An aspartate on a helix near the C terminus of the target, the archaeal sulfurtransferase complex subunit TusB, is ringed by two arginines, a lysine and a serine of the starting antibody Fv.

Target sequence: MKVRYLIWLSNQCTSVREIIEVMKTQGIETDLLLVQDGVYLVDKGCPHTAEIQDLKVKVHALKQHIEERGISARLVVDVDQIEYPELVDLLMEKYDKVISL

Starting design: VH: QITLKESGPTLVKPTQTLTLTCTFSGFSLDTSRVRFSWIRQPPGKALEWLASIRSSDSEKYNPSLKSRLTVTKDTSKNQVVLTMTNMDPVDTATYYCARQERGNFVYWGQGTLVTVSS VL: DIQMTQSPSSLSTSVGDRVTITCRASQDIFYLLAWYQQKPGKAPKLLIYDITSLPSGVASRFSGSGSGTDFTFTISSLQPEDVATYFCQQSSRLPFTFGQGTKLEIK

In silico complex, binder last:
């Protein structure tokens, strides 16, 4: 199986293009997990949101954290909104490593 | 060597409950990352995913069949068990168990044909 | 549920020919697309995962391509042992769903 990492983003809207591209040159595929203020990466007010559409990576976000911030109607990319049990399944089953930013 | 084998009745009558057992070997069930699925294939038709269970619990069910399905595990016997209630002739299919690696069905049992008929 | 639609439903061609099978998802499934081979009376065998990746032991004549909703499976030079049904499967969202299959035969 190919090596795949999960990038855990908990800060504000942050550009992730360069880290994803660098990881790919090392043979490492990446997906995103957005929690806390990291969920703003998929809000229409984030200047980096268009990068996500171009990168074709899977994006997961905690539904509770989106709702708590009132941005449910403002999402501009396809986001896998998950609950805590699904987060556990994701972390247990789908990735070789988790990298916090 | 990883192996999976389905066992259970090959003929059931309409309305009866089907119980199938998947017995596996060649790995420890203690790994929390191991997920098993039940998948069926009616003769000449597409595969249909039914249910799955992770070795550390976490049952998932096909919503179209959820009221009829229960998946459980028995770690002492290296078994995963599927129960499907209220069988009907349209449920006639080959039933497979499969082990997942990162969402892909890498290891399959040989399958068992279950016929539902009076 | 995500519908997976394959084309063609059957194909008859000659040994050595290039074979192309397509699969379309009803919504974006990202990279979460696999291809399986199933010979009569046997369980499916995984040939390709993550659109393009071959598991160990799978012949290099098998390849995959595509993105998003449109995917292609290719056999570069058909061999006699490749007679089987081929189908795609998505793992992006539950329930996991499979294409209806493409039956491949030799003329």
């Amino acid at each position: 199986m190919k090596v795949r990492y999960l990038i855990w983003l908990s800060n504000q809207c942050t550009s992730v293009r360069e880290i994803i591209e660098v990881m790919k040159t090392q043979g490492i595929e990446t997906d995103l997990l957005l929690v806390q203020d990291g969920v703003y990466l998929v809000d229409k007010g984030c200047p980096h949101t268009a990068e996500i559409q171009d990168l074709k990576v899977k994006v997961h976000a905690l539904k509770q954290h989106i709702e708590e911030r009132g941005i449910s109607a403002r999402l501009v990319v396809d986001v896998d909104q998950i609950e805590y049990p699904e987060l556990v399944d994701l972390l247990m089953e789908k990735y070789d490593k988790v990298i916090s930013l | 060597q990883i192996t999976l084998k389905e066992s259970g009745p090959t003929l059931v009558k309409p309305t009866q409950t089907l119980t199938l057992t998947c017995t596996f070997s060649g790995f420890s069930l203690d790994t929390s990352r191991v997920r098993f699925s039940w998948i069926r294939q009616p003769p000449g038709k597409a595969l249909e995913w039914l249910a799955s269970i992770r070795s550390s619990d976490s049952e998932k069910y096909n919503p179209s069949l959820k009221s009829r399905l229960t998946v459980t595990k028995d770690t002492s016997k290296n078994q995963v068990v599927l129960t499907m209630t209220n069988m009907d002739p349209v449920d006639t299919a080959t039933y497979y168990c499969a082990r997942q690696e990162r969402g892909n069905f890498v290891y399959w049992g040989q399958g068992t044909l279950v016929t539902v008929s009076s | 549920d995500i519908q997976m639609t394959q084309s063609p439903s059957s194909l008859s061609t000659s040994v050595g020919d290039r074979v192309t099978i397509t699969c379309r998802a009803s919504q974006d499934i990202f990279y979460l697309l696999a291809w399986y081979q199933q010979k009569p009376g046997k369980a499916p065998k995984l040939l390709i995962y993550d659109i393009t990746s071959l598991p160990s032991g799978v012949a290099s004549r098998f390849s995959g391509s595509g993105s998003g909703t449109d995917f292609t499976f290719t056999i570069s030079s058909l061999q006699p042992e490749d007679v089987a049904t081929y189908f795609c499967q998505q793992s992006s969202r539950l329930p996991f769903t499979f294409g209806q299959g493409t039956k491949l035969e030799i003329k």

Every structure and binding outcome here is computed, not measured. HC and LC mark the antibody's heavy and light chains, each numbered sequentially.

That aspartate, target Asp89, forms an acidic patch with Glu93. The target also presents basic Arg4, Lys58 and Lys94, acidic Asp78 and Asp96, and the greasy side chains of Met1 and Met92.

Round 1. Does LC Phe30Asp favour binding or disfavour it?

Prediction: It strongly disfavours it. In CDR-L1, the phenylalanine rests against target Lys58 and Asp78, whereas the variant cannot be placed reliably. Losing the ring and putting an acid near Asp78 may both hurt. The starting design stays.

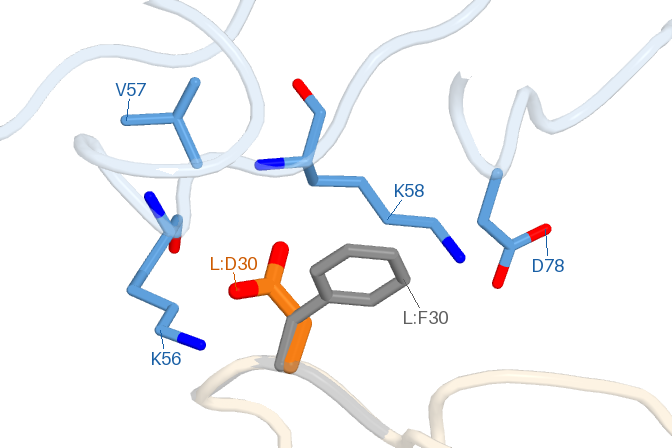
LC Phe30Asp is overlaid on the earlier pose, with the old side chain gray, the new one orange and target residues, including Lys58 and Asp78, blue. The close-ups each come from a single predicted structure, whose polar contacts are dashed; a bond that most other predictions lack is treated as absent in the text.

Round 2. In your opinion, does HC Arg102Lys push affinity up or down?

Prediction: Up. At this CDR-H3 position, both residues form a salt bridge with target Asp96, hydrogen-bond to the Lys2 backbone and lie against Lys94. The contacts therefore leave the gain unexplained. The lysine is carried forward.

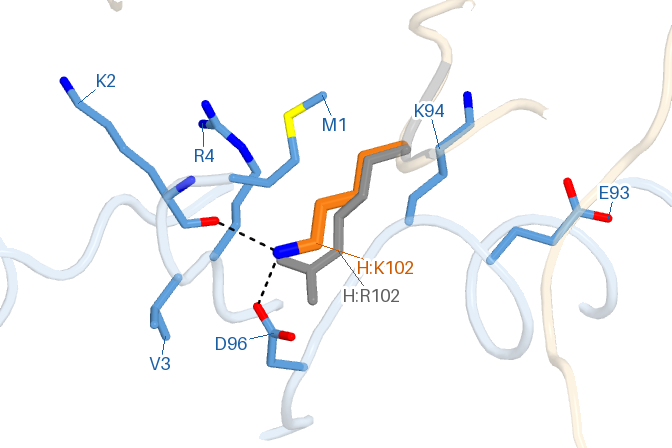
HC Arg102Lys is shown with target Lys2, Lys94 and Asp96.

Round 3. True or false: compared with the best design so far, HC Glu101Tyr alters binding very little.

Prediction: False; binding deteriorates. Both CDR-H3 side chains touch target Met1, but contacts shift elsewhere. LC Phe30 trades target Asp78 for Val57, LC Tyr31 moves its packing from target Asp31 to Glu29, and LC Tyr49 loses its hydrogen bond to the target Lys2 backbone, while HC Lys102 reaches target Arg4. The bulky ring may nudge the interface out of register, and the change is dropped.

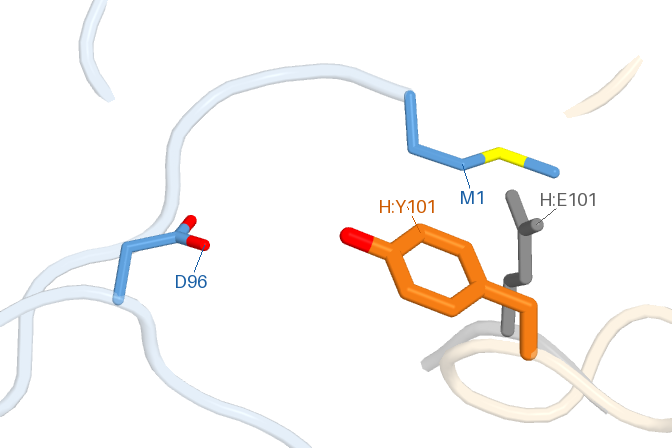
HC Glu101Tyr is shown with target Met1 and Asp96.

Round 4. Is binding preserved, improved or reduced following HC Ser58Gln?

Prediction: Greatly reduced. The CDR-H2 serine hydrogen-bonds to target Asp89, and with glutamine no dependable complex emerges. A longer side chain may not fit among the basic residues crowding that aspartate. Serine stays.

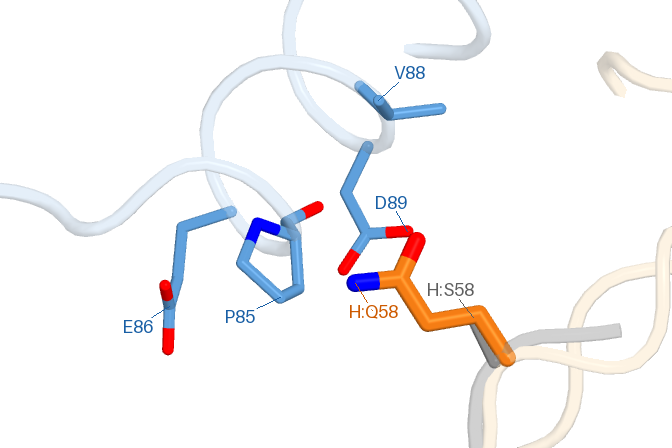
HC Ser58Gln is overlaid on the earlier pose near target Pro85 and Asp89.

Round 5. I'm curious: does HC Lys102His leave the target bound more firmly than the best design so far does?

Prediction: No, far less firmly. Lysine links target Lys2, Lys94 and Asp96, while the histidine variant has no trustworthy placement. Shorter and mostly neutral, histidine probably lacks the reach and charge that let both lysine and arginine pair with Asp96. Lysine stays.

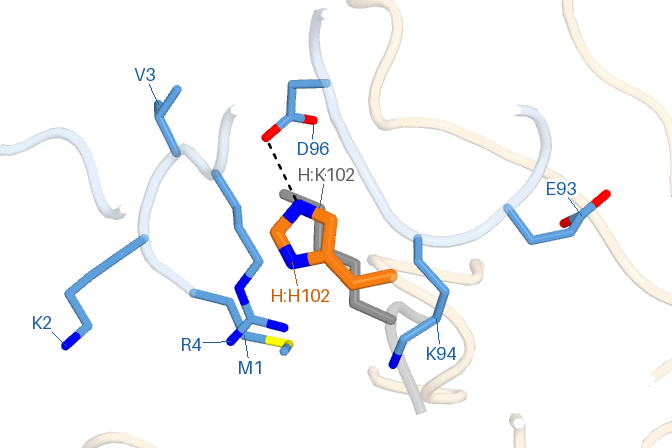
HC Lys102His is shown with target Lys2, Lys94 and Asp96.

Round 6. With HC Lys102 now in place, does LC Phe30Asp favour binding or disfavour it?

Prediction: It again strongly disfavours it. This time the aspartate can be placed. It touches target Lys58 without forming a salt bridge, and the ring's contact with target Asp78 is gone. Phenylalanine stays.

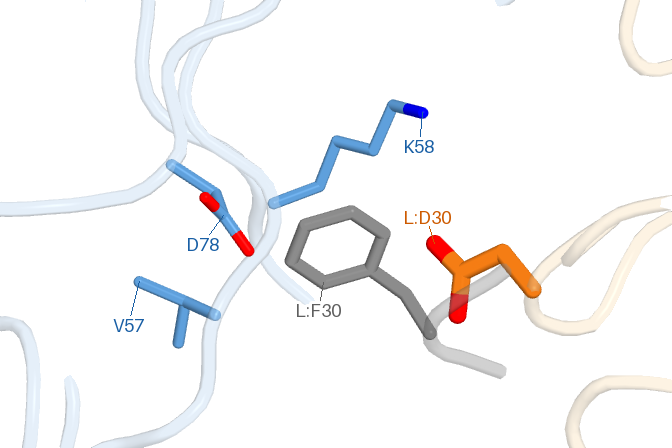
LC Phe30Asp is shown with target Val57, Lys58 and Asp78.

Round 7. Would you say LC Phe30His pushes affinity up or down?

Prediction: Neither, it seems. Histidine keeps the packing against target Lys58 and Asp78 and adds a hydrogen bond to the latter. One flat ring can apparently stand in for another, but with no clear gain the change is not kept.

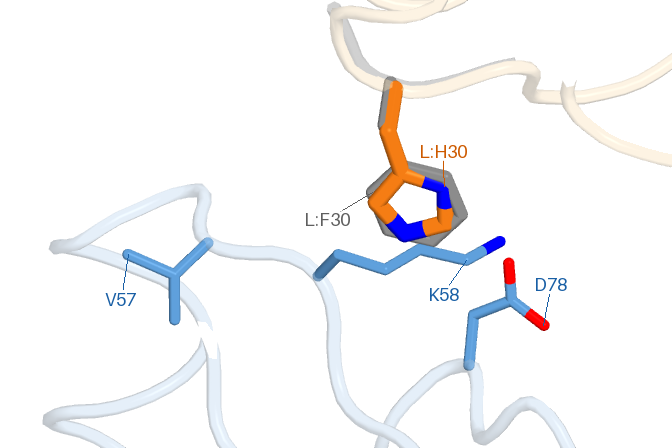
LC Phe30His is shown with target Val57, Lys58 and Asp78.

Round 8. True or false: LC Phe30Asn makes little difference to binding.

Prediction: False; binding deteriorates sharply. Asparagine touches target Lys58 and hydrogen-bonds to the Val57 backbone, but leaves Asp78. Farther off, HC Arg33 loses its bond to the target Met92 backbone, and HC Glu101 parts from target Met1. Since asparagine is neutral, the missing ring seems a better common explanation at this position than charge repulsion alone. Phenylalanine stays.

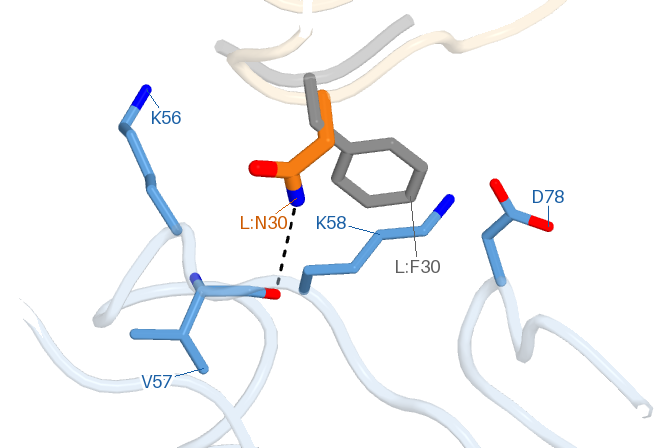
LC Phe30Asn is shown with target Val57, Lys58 and Asp78.

Round 9. Is binding preserved, improved or reduced following HC Arg33Ser?

Prediction: Preserved. The CDR-H1 arginine lies against target Met92 and hydrogen-bonds to the backbone of Leu91 and Met92, whereas serine only grazes Met92. Those bonds appear dispensable in this design, perhaps because water can replace them. The change is not adopted.

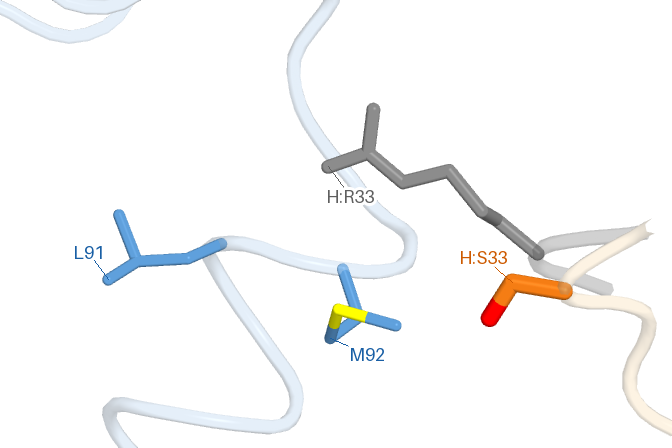
HC Arg33Ser is shown with target Leu91 and Met92.

Round 10. I'd appreciate your insight: does HC Arg33Gln give a firmer hold on the target?

Prediction: No, about as firm. Glutamine keeps the hydrogen bond to the target Met92 backbone, but gives up the packing there and the bond to Leu91. This also suggests a tolerant position in the current design. Arginine stays.

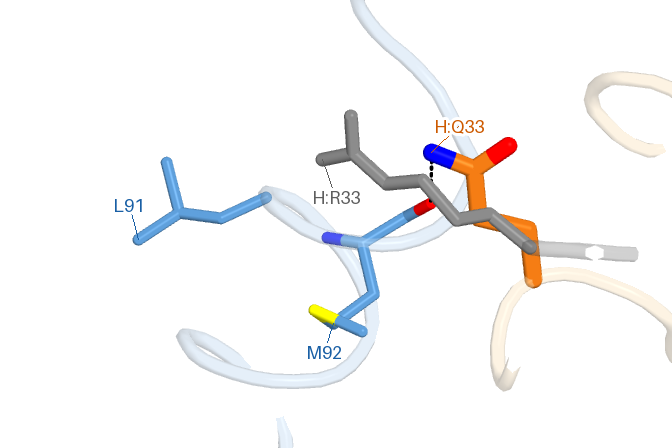
HC Arg33Gln is shown with target Leu91 and Met92.

Round 11. Does LC Leu32Asp favour binding or disfavour it?

Prediction: It favours it. The CDR-L1 leucine merely leans on target Lys58, while aspartate forms salt bridges with both Lys58 and Lys94. LC Phe30 also reaches target Val79, and LC Tyr31 gains packing and a hydrogen bond with target Lys94. An acid between the lysines plausibly draws the loop closer. The change is carried forward.

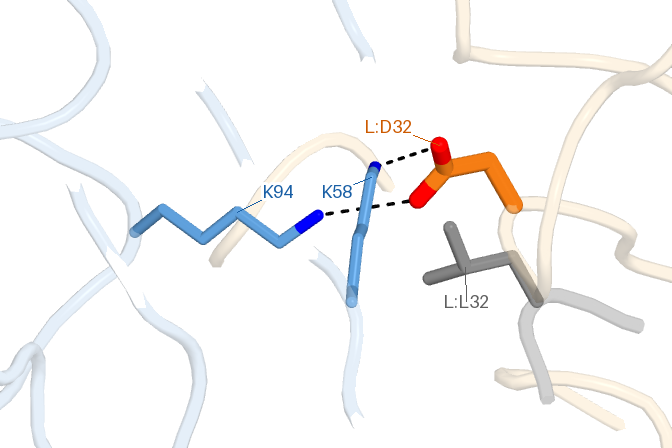
LC Leu32Asp is shown with target Lys58 and Lys94.

Round 12. With LC Asp32 present, do you expect HC Arg33Ser to push affinity up or down?

Prediction: Down. Here arginine only packs against target Met92, and serine scarcely brushes Met92 and Glu93. The contacts do not reveal why a formerly harmless change now costs something, but tolerance evidently need not transfer between designs. Arginine stays.

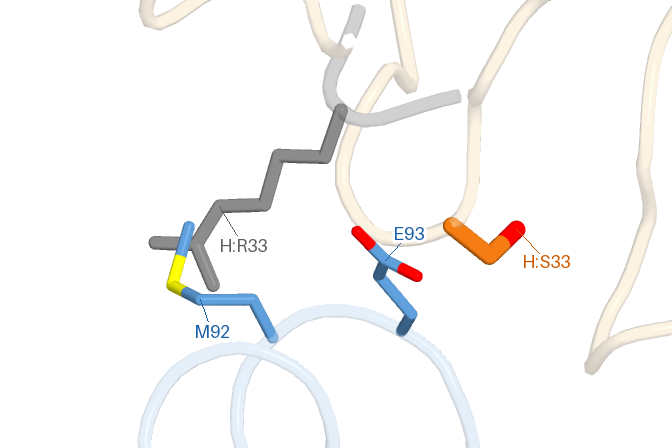
HC Arg33Ser is shown near target Met92 and Glu93, with the old binder overlaid on the new pose.

Round 13. True or false: HC Val106Ile alters binding very little.

Prediction: True. The CDR-H3 valine hardly reaches target Met1, and the slightly larger isoleucine settles against it. The added contact seems too minor to matter, and valine stays.

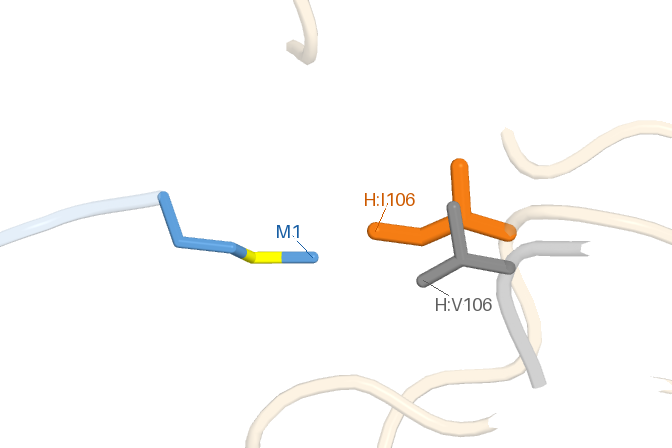
HC Val106Ile is shown with target Met1.

Round 14. Is binding preserved, improved or reduced following LC Phe30Glu?

Prediction: Reduced. The ring now spans target Lys58, Asp78, Val79 and Asp80, of which glutamate keeps only Lys58. LC Tyr31 also loses its hold on target Lys94, and LC Arg93 its salt bridge with target Asp80. A flexible acid is probably a poor substitute for a ring along this acidic stretch. Phenylalanine stays.

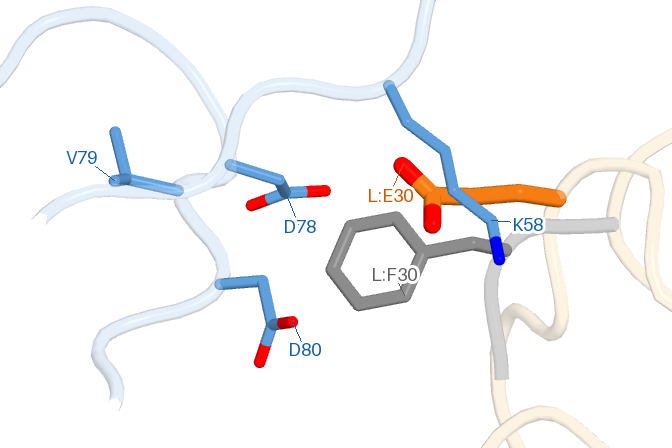
LC Phe30Glu is shown with target Lys58, Asp78, Val79 and Asp80.

Round 15. I wonder, does LC Tyr31Phe leave the target bound more firmly than the best design so far does?

Prediction: No, far less firmly. This CDR-L1 tyrosine hydrogen-bonds to target Arg4, Asp31 and Lys94, and nestles against them and Lys58. The variant yields no reliable bound arrangement. Only the hydroxyl is removed, so its hydrogen bonds likely anchor the loop. Tyrosine stays.

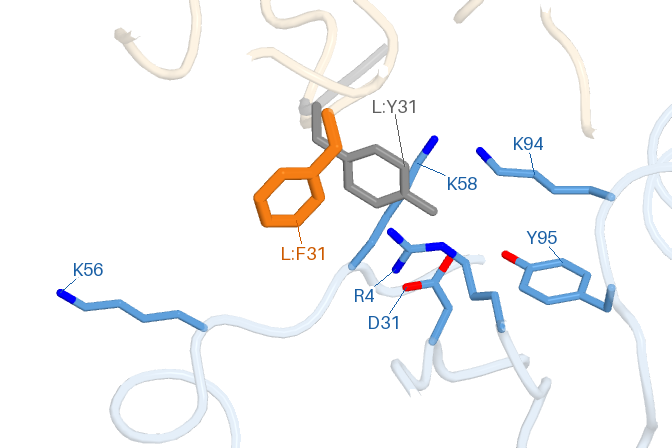
LC Tyr31Phe is overlaid on the earlier pose near target Arg4, Asp31, Lys58 and Lys94.

Round 16. In your view, does LC Asp28Tyr push affinity up or down?

Prediction: Up. The CDR-L1 aspartate sits close to the like charge of target Asp78, whereas tyrosine packs against that residue. Relief of repulsion and the new contact may both contribute. The change is kept.

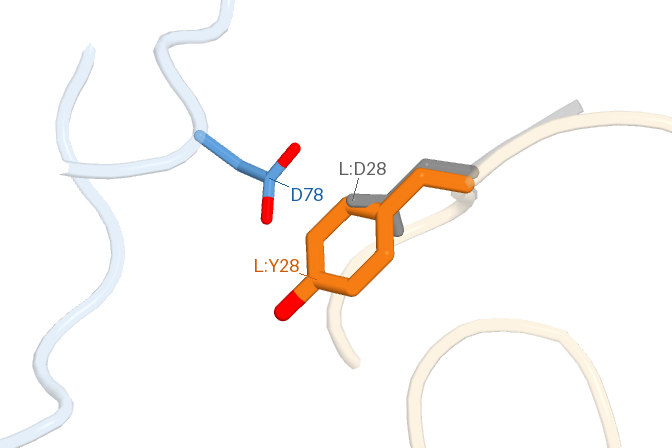
LC Asp28Tyr is shown with target Asp78.

The best design overall combines HC Arg102Lys, LC Leu32Asp and LC Asp28Tyr. It is predicted to bind far better than the start, through a confidently modelled interface.

Final design: VH: QITLKESGPTLVKPTQTLTLTCTFSGFSLDTSRVRFSWIRQPPGKALEWLASIRSSDSEKYNPSLKSRLTVTKDTSKNQVVLTMTNMDPVDTATYYCARQEKGNFVYWGQGTLVTVSS VL: DIQMTQSPSSLSTSVGDRVTITCRASQYIFYDLAWYQQKPGKAPKLLIYDITSLPSGVASRFSGSGSGTDFTFTISSLQPEDVATYFCQQSSRLPFTFGQGTKLEIK

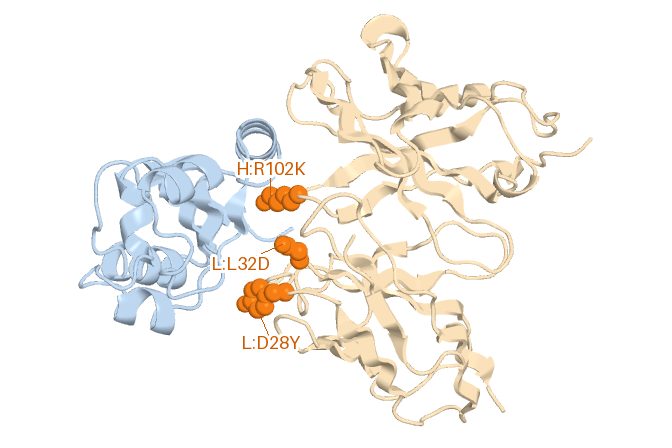
The whole final complex shows the target in pale blue, the binder in pale orange and the changed side chains as orange spheres.

The predictions favour a binder that matches this target's charges patch by patch. In CDR-L1, that means aspartate at LC 32 between target Lys58 and Lys94, tyrosine with its hydroxyl at LC 31, and rings facing target Asp78: tyrosine at LC 28 and phenylalanine or histidine at LC 30.

On the heavy chain, they favour a long cation at HC 102 for target Asp96, preferably lysine, and a small serine at HC 58 for target Asp89. Arginine is the safer choice at HC 33. HC Arg35, Arg54 and Lys60 pair with the acidic helix, and LC Asp50 with target Arg4, though no round tests them.

The choices to avoid, by these predictions, are acids near target Asp78, asparagine at LC 30, phenylalanine at LC 31, histidine at HC 102, and added bulk such as glutamine at HC 58 or tyrosine at HC 101.